# Nanobody variants against Veillonella ThiS

The target was ThiS from Veillonella, a small sulfur carrier protein of thiamine biosynthesis. The site spanned exposed strands, neighboring loops and a short helical stretch.

Target sequence: MVRLLVNGNSVEIAEPISLAHWLESKGYGIKTVAVELDGTIVGPEAYEAIILSDGMQIEVVSFVGGG

Starting nanobody (VHH): QVQLQESGGGLVQPGSSLRLSCAASGFNIEDYNMHWVRQAPGKGPEWVSIIRAEDGATNYATSVKGRFSISRDNPSKTLYLQMNSLRPEDSAVYYCAREVTTLEEYPDLRQGKRYRGQGTQVTVSS

This is the structural model for those sequences.
Amino acid sequence: MVRLLVNGNSVEIAEPISLAHWLESKGYGIKTVAVELDGTIVGPEAYEAIILSDGMQIEVVSFVGGG
Amino acid sequence: QVQLQESGGGLVQPGSSLRLSCAASGFNIEDYNMHWVRQAPGKGPEWVSIIRAEDGATNYATSVKGRFSISRDNPSKTLYLQMNSLRPEDSAVYYCAREVTTLEEYPDLRQGKRYRGQGTQVTVSS
């Protein structure tokens, strides 16, 4: 059991999974979000390599294209 | 090696404008997605804006869209945030941040915020 803090809320997942897998499971488009993990902005190139573990704090912000 | 240093904050009245600067060293800012993040005392960090490396496309948090503008000057390795029509709720420490793209850049997560600077304080108060 992995316990996370996601956007200020406690979230439990049954087993460690990659950040990429977790984002997909929640329906996030990886090109349309900004992800901050424990105070660090991480990009989509790192999502697959990062395995969510107990105690991580995740901020996920969806944005629409603008620019 | 990678260093970011924010500047340009201050105490201003509501409705004022400020331009924040972020001086980068150890890398070329055009090679990375660059972000602004802010944090008010006692609150979690809030994402503000991005400028993408590949095409220079920008996006903003809804709370600042239309008032803030991110830009960069690649030869001087400087990122900017133009903040207009400032409100008291914009008060925070503002950080520029380089997006982490590899696991090697990530393993120090618990020990520090290596890919953002020390921040610059913006206080909007009447």

All structures and outcomes here were computed rather than measured. Residues are numbered sequentially along each chain, without an antibody numbering scheme. Each candidate was made by editing the incumbent, the best binder up to that point.

## CDR3 and its neighbors around target I41

Candidate 1 combined T58N and E99I, and it underperformed the starting design in silico. Binder E99 had rested against target I41, V42 and G43, close to the like charge of target E45, while binder T58 only grazed target G66 and G67. Isoleucine removed that charge, but the complex could not be modelled with confidence, and neither edit could be singled out.

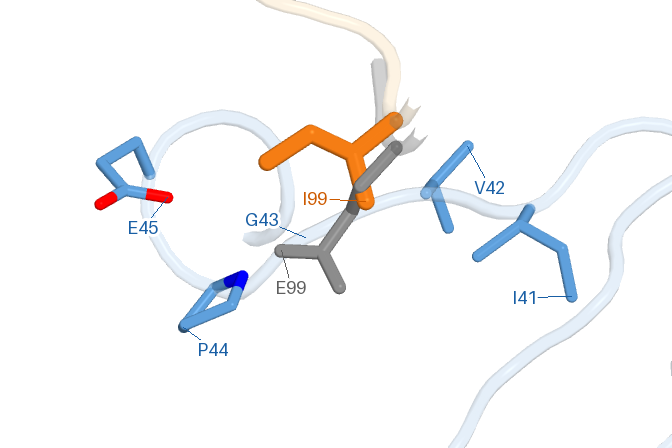
E99I is overlaid on the earlier pose, with the old side chain in gray, the new one in orange and target I41, V42, G43, P44 and E45 in blue. Throughout, dashed lines are the polar contacts of just the one model drawn; the text goes by what most predictions agree on, which may be fewer bonds.

Candidate 2 carried E99R alone, and predicted binding was weaker. Arginine might have paired with target E45, yet no reliable pose emerged. Fit against target I41 through G43 may have mattered more than charge complementarity.

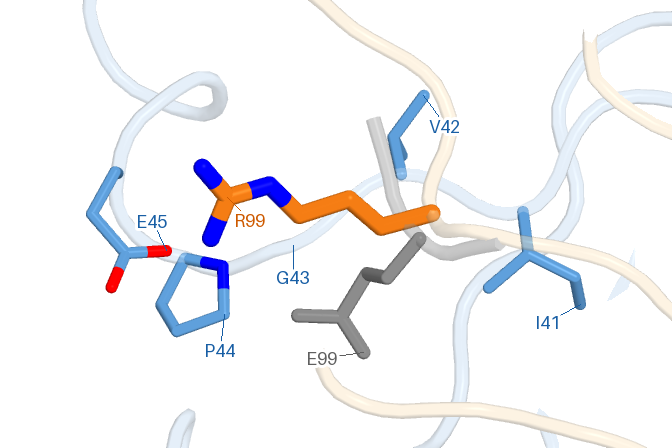
E99R is overlaid on the earlier pose beside target I41 through E45.

Candidate 3, N59T with A97W, was predicted to diminish binding. Binder N59 had touched target F63 and hydrogen-bonded to the backbone of target G66, and binder A97 had just reached target I41. The new placement was uncertain. Tryptophan may have been too bulky, or threonine may have lost the asparagine's contacts.

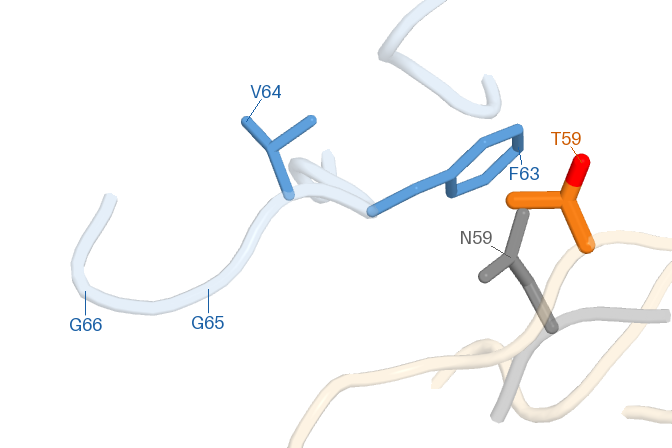
N59T is shown with target F63, V64, G65 and G66.

Candidate 4 paired H35L with V100L and underperformed in silico. Binder H35, in CDR1, had leaned on target I41. Binder V100 had sat against target T40 and V42, making backbone-to-backbone hydrogen bonds with target I41 and G43. Beta-branched valine favors an extended backbone, which plausibly suited this pairing, but there was no dependable model of the leucines to check.

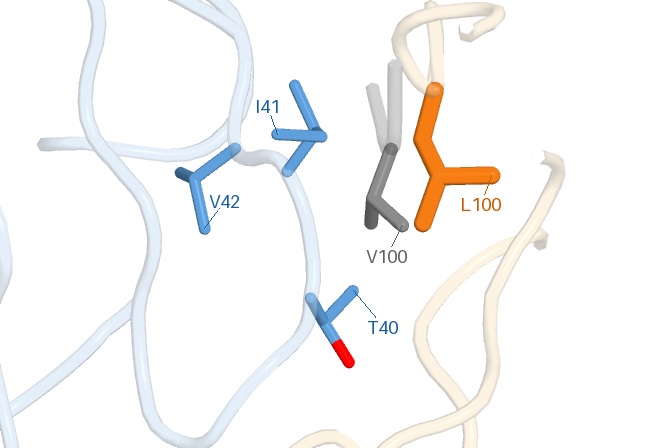
V100L is shown with target T40, I41 and V42.

With H35L and E99Y, candidate 5 had weaker predicted binding. Both edits replaced side chains that had met target I41, and the binder found no convincing position. Greater hydrophobicity alone seemed insufficient around that isoleucine.

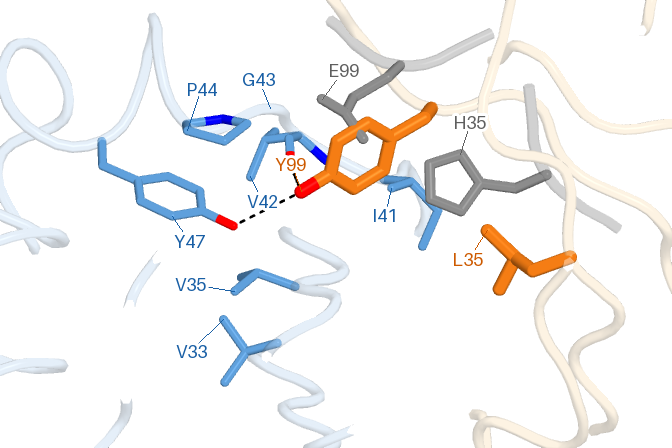
E99Y and H35L appear among target V33, V35, I41 through P44, and Y47.

Candidate 6 introduced T101D and Y106R, which together were predicted to diminish binding. Binder Y106 had covered a hydrophobic patch of target L37, V42 and I50, while binder T101 brushed target E45 and A46. The pose was unresolved. Arginine may have been a poor substitute for the ring, and aspartate may have been repelled by target E45.

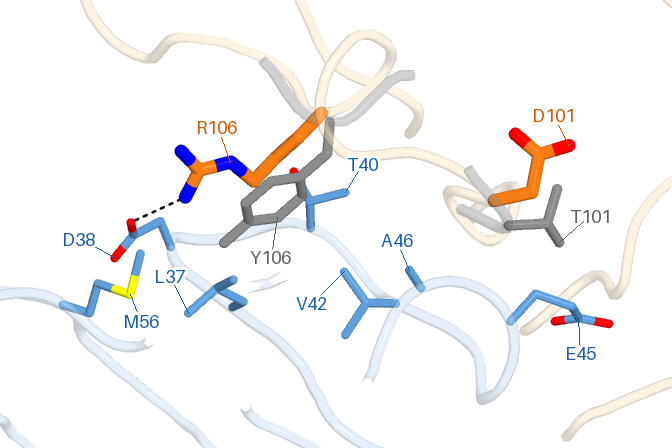
Y106R and T101D are shown with target L37, D38, T40, V42, E45, A46 and M56.

Candidate 7, T58N plus V100M, underperformed in silico, so the starting design remained the incumbent. Flexible methionine replaced the compact valine beside target T40 and V42, and no trustworthy complex resulted. This fitted a preference for valine, although the peripheral edit at binder position 58 could also have contributed.

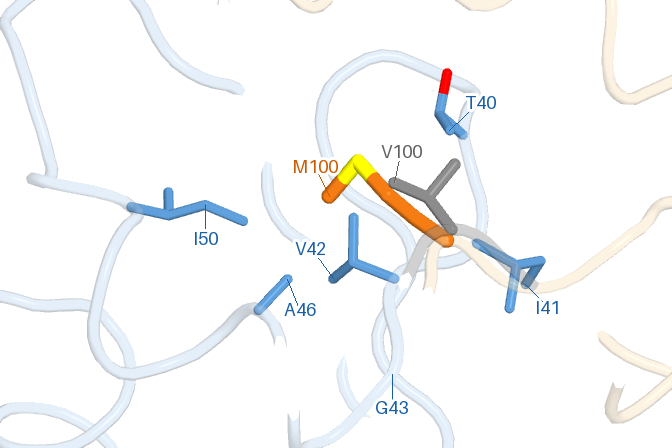
V100M is overlaid on the earlier pose near target T40 through G43, A46 and I50.

## The target's C-terminal stretch and central loop

Candidate 8 combined R52E and N59H and was predicted to boost binding, making it the incumbent. In CDR2, binder R52 had hydrogen-bonded to the backbone of target K31, whereas E52 held no stable contact. Binder H59 stayed against target F63 but lacked the asparagine's bond to target G66. Elsewhere, binder A97 settled onto target I41. A small shift in seating may have outweighed the lost hydrogen bonds, though the credit could not be divided between the edits.

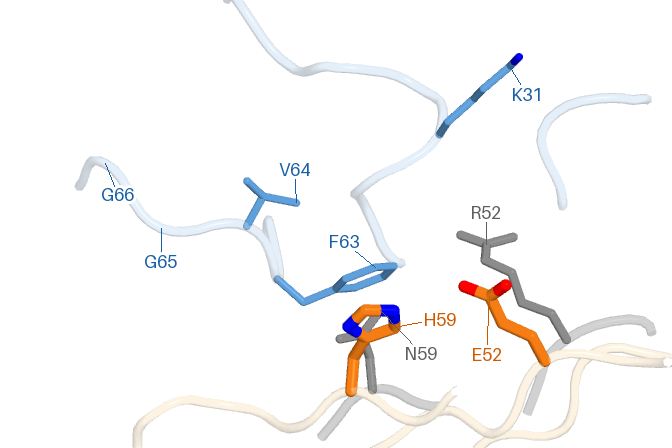
N59H and R52E are shown with target K31 and F63 through G66.

For candidate 9, E99S with T101Y, predicted binding was far weaker than the new incumbent's. Binder E99 had lain along target I41 through G43, and binder T101 by then rested on target E45. Serine may have left a gap and tyrosine may have crowded the helix, but the model was too uncertain to show either.

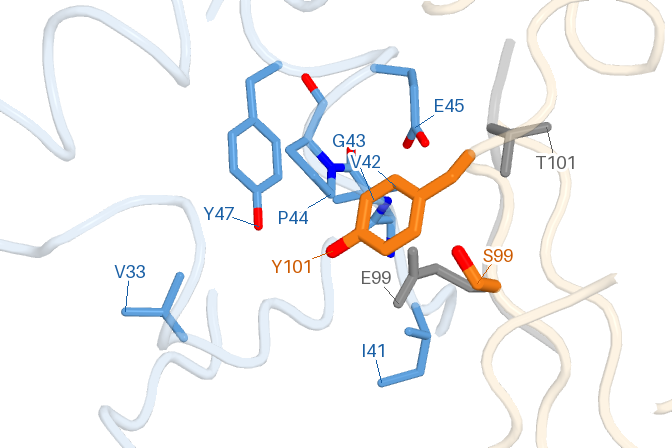
E99S and T101Y are overlaid on the earlier pose with target V33, I41 through E45, and Y47.

Candidate 10 carried H59D and R114N and underperformed in silico. Binder H59 had contacted target F63, while binder R114 had no persistent partner on the target. No clear pose was obtained, but a carboxylate would probably suit the phenyl ring less well than histidine or the original asparagine.

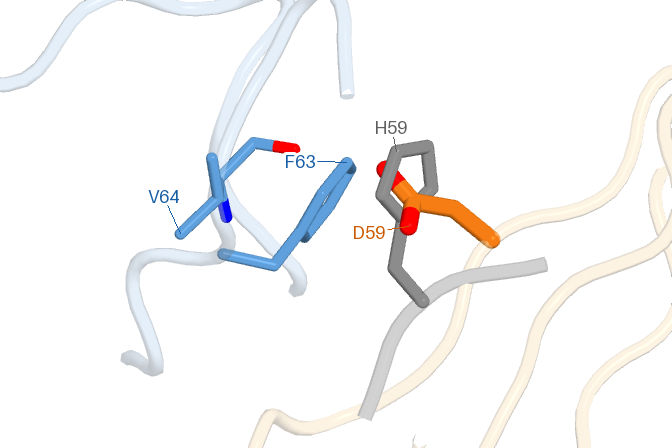
H59D is shown beside target F63 and V64.

Candidate 11, the single edit H35D, was predicted to diminish binding sharply. The histidine had pressed against target I41, and with aspartate the binder could not be placed reliably. A likely cost was burying a short, charged side chain against a hydrocarbon surface.

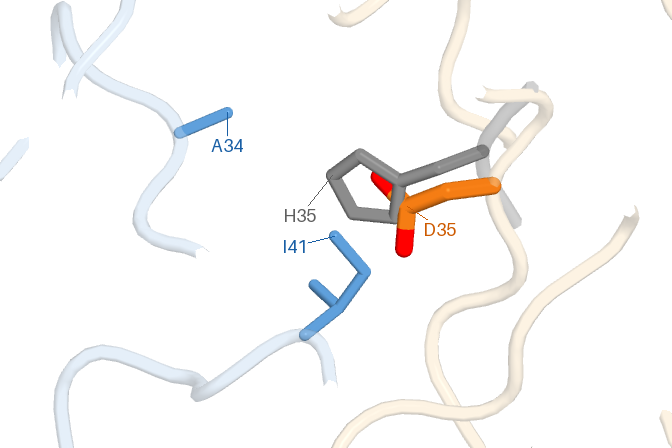
H35D is shown with target A34 and I41.

## CDR2 at target F63 and the outer part of CDR3

Candidate 12 joined I50L with L109S and outperformed the incumbent in silico, so both edits were carried forward. Binder L50 met target F63 as the isoleucine had. Binder L109 had by then only skimmed target D38, and S109 made no lasting contact in this model. Binder Y106 regained its contact with target I50. Either a better fit at target F63 or the removal of an underused leucine could have helped.

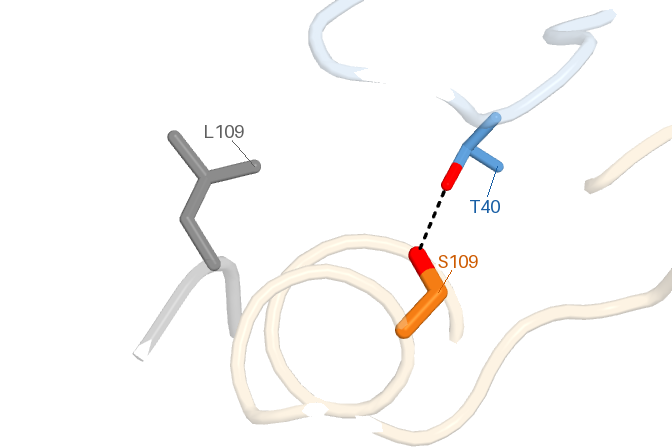
L109S is shown near target T40, with the old binder overlaid on the new pose.

Candidate 13 carried P107A alone, and predicted binding was stronger, so it became the incumbent. Neither proline nor alanine touched the target consistently, and direct contacts did not explain the gain. Releasing proline's backbone constraint may have let CDR3 settle more favorably.

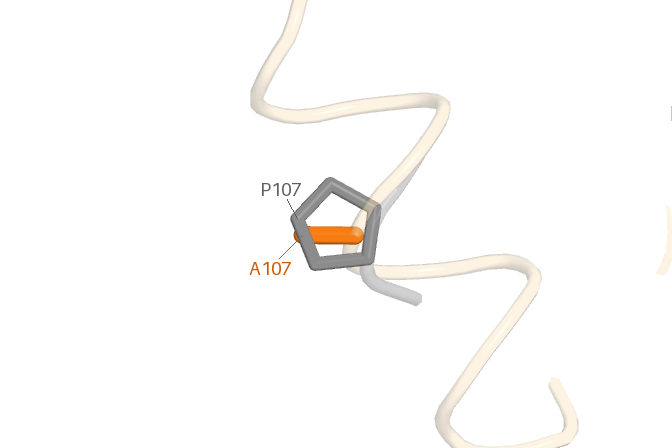
P107A is shown with no target residue close enough to be drawn.

Candidate 14, L50W with L103I, underperformed by a wide margin in silico. Binder W50 still reached target F63, and binder I103 kept the leucine's contacts with target A49 and I50. However, binder V37 came away from target I41, and binder Y106 from target T40. The larger ring or the altered branching may have displaced the binder while leaving the local contacts in place.

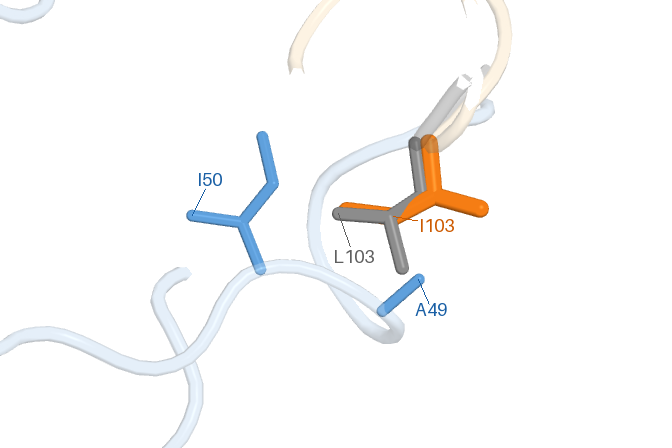
L103I is shown with target A49 and I50.

## CDR1 and CDR3 along the central loop and helix

Candidate 15 combined H35M and Y106I, and predicted binding was much weaker. Binder H35 had bordered target I41, while binder Y106 had spread across target L37, T40, V42 and I50 and hydrogen-bonded to target D38. No credible pose remained. Isoleucine lacks both the ring and the hydroxyl, which may explain part of the loss.

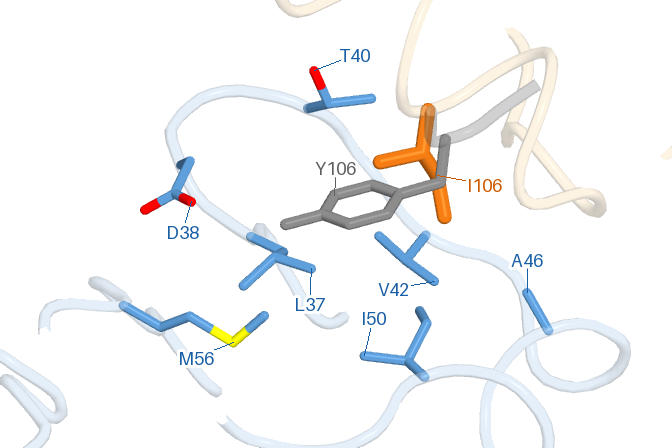
Y106I is shown among target L37, D38, T40, V42, A46, I50 and M56.

In candidate 16, E99M and L103W were predicted to diminish binding greatly. Binder E99 had lined target I41 through G43, and binder L103 had fitted against target A49 and I50. The new arrangement was undetermined. Tryptophan may have been too large, though every other candidate that replaced E99 had also fallen behind.

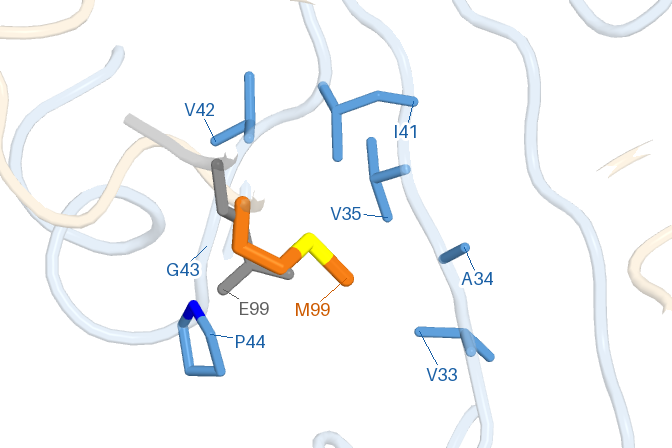
E99M is shown with target V33 through V35 and I41 through P44.

Candidate 17, A97G with T102H, left predicted binding about unchanged, and the incumbent was kept. Binder G97 only grazed target I41, where alanine had made fuller contact, and binder H102 touched target A46 as lightly as threonine had. Binder V37 and E99 also lost contact with target I41. The contacts did not explain why these losses cost so little.

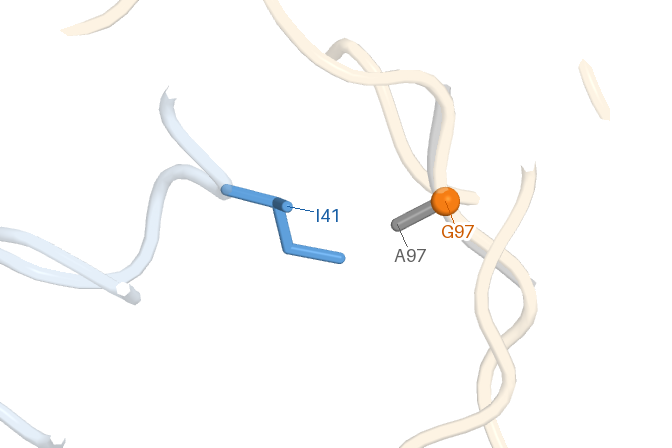
A97G is shown beside target I41.

## The whole interface

The best design was candidate 13, carrying I50L, R52E, N59H, P107A and L109S. It far outperformed the starting design in silico, and its interface was predicted with moderate confidence.

Final nanobody: QVQLQESGGGLVQPGSSLRLSCAASGFNIEDYNMHWVRQAPGKGPEWVSLIEAEDGATHYATSVKGRFSISRDNPSKTLYLQMNSLRPEDSAVYYCAREVTTLEEYADSRQGKRYRGQGTQVTVSS

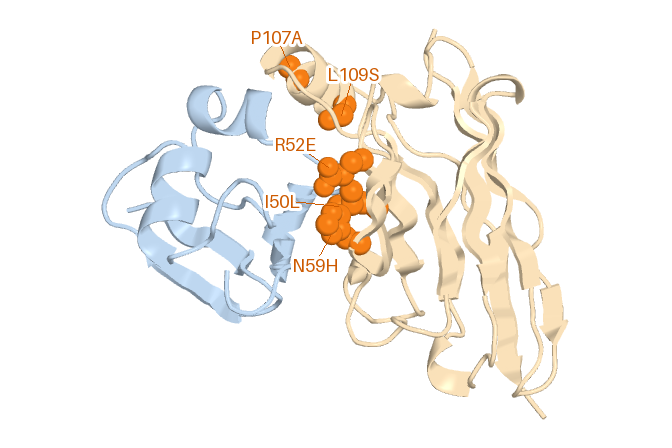
The final complex is shown with the target in pale blue, the binder in pale orange and the side chains that differ from the start as orange spheres.

The predictions favored a binder that surrounded target I41 with H35, V37, A97 and E99, and paired the backbone of its V100 with target I41 and G43. Histidine at 35, glutamate at 99 and compact valine at 100 were preferred, despite the nearby target E45. Binder Y106 supplied a ring for the patch around target L37 and V42, plus a hydrogen bond to target D38. Binder T101 rested on target E45, and binder L103 offered a medium aliphatic side chain to target A49 and I50.

Target F63 was best served by aromatic and aliphatic neighbors, namely binder W47, L50 and H59. The framework also covered the strands, with W47 on target A34 and V61 and binder P45 on target E36 and E59, though neither position was varied. In outer CDR3, the predictions favored alanine over proline at 107 and accommodated a small polar S109, which hydrogen-bonded to target T40 in the final model.

The clearest things to avoid were aspartate at binder position 35 and arginine at 99, each tested alone. Paired edits argued more tentatively against tryptophan at 50, 97 or 103, aspartate at 59 or 101, longer side chains at 100, and loss of the tyrosine at 106.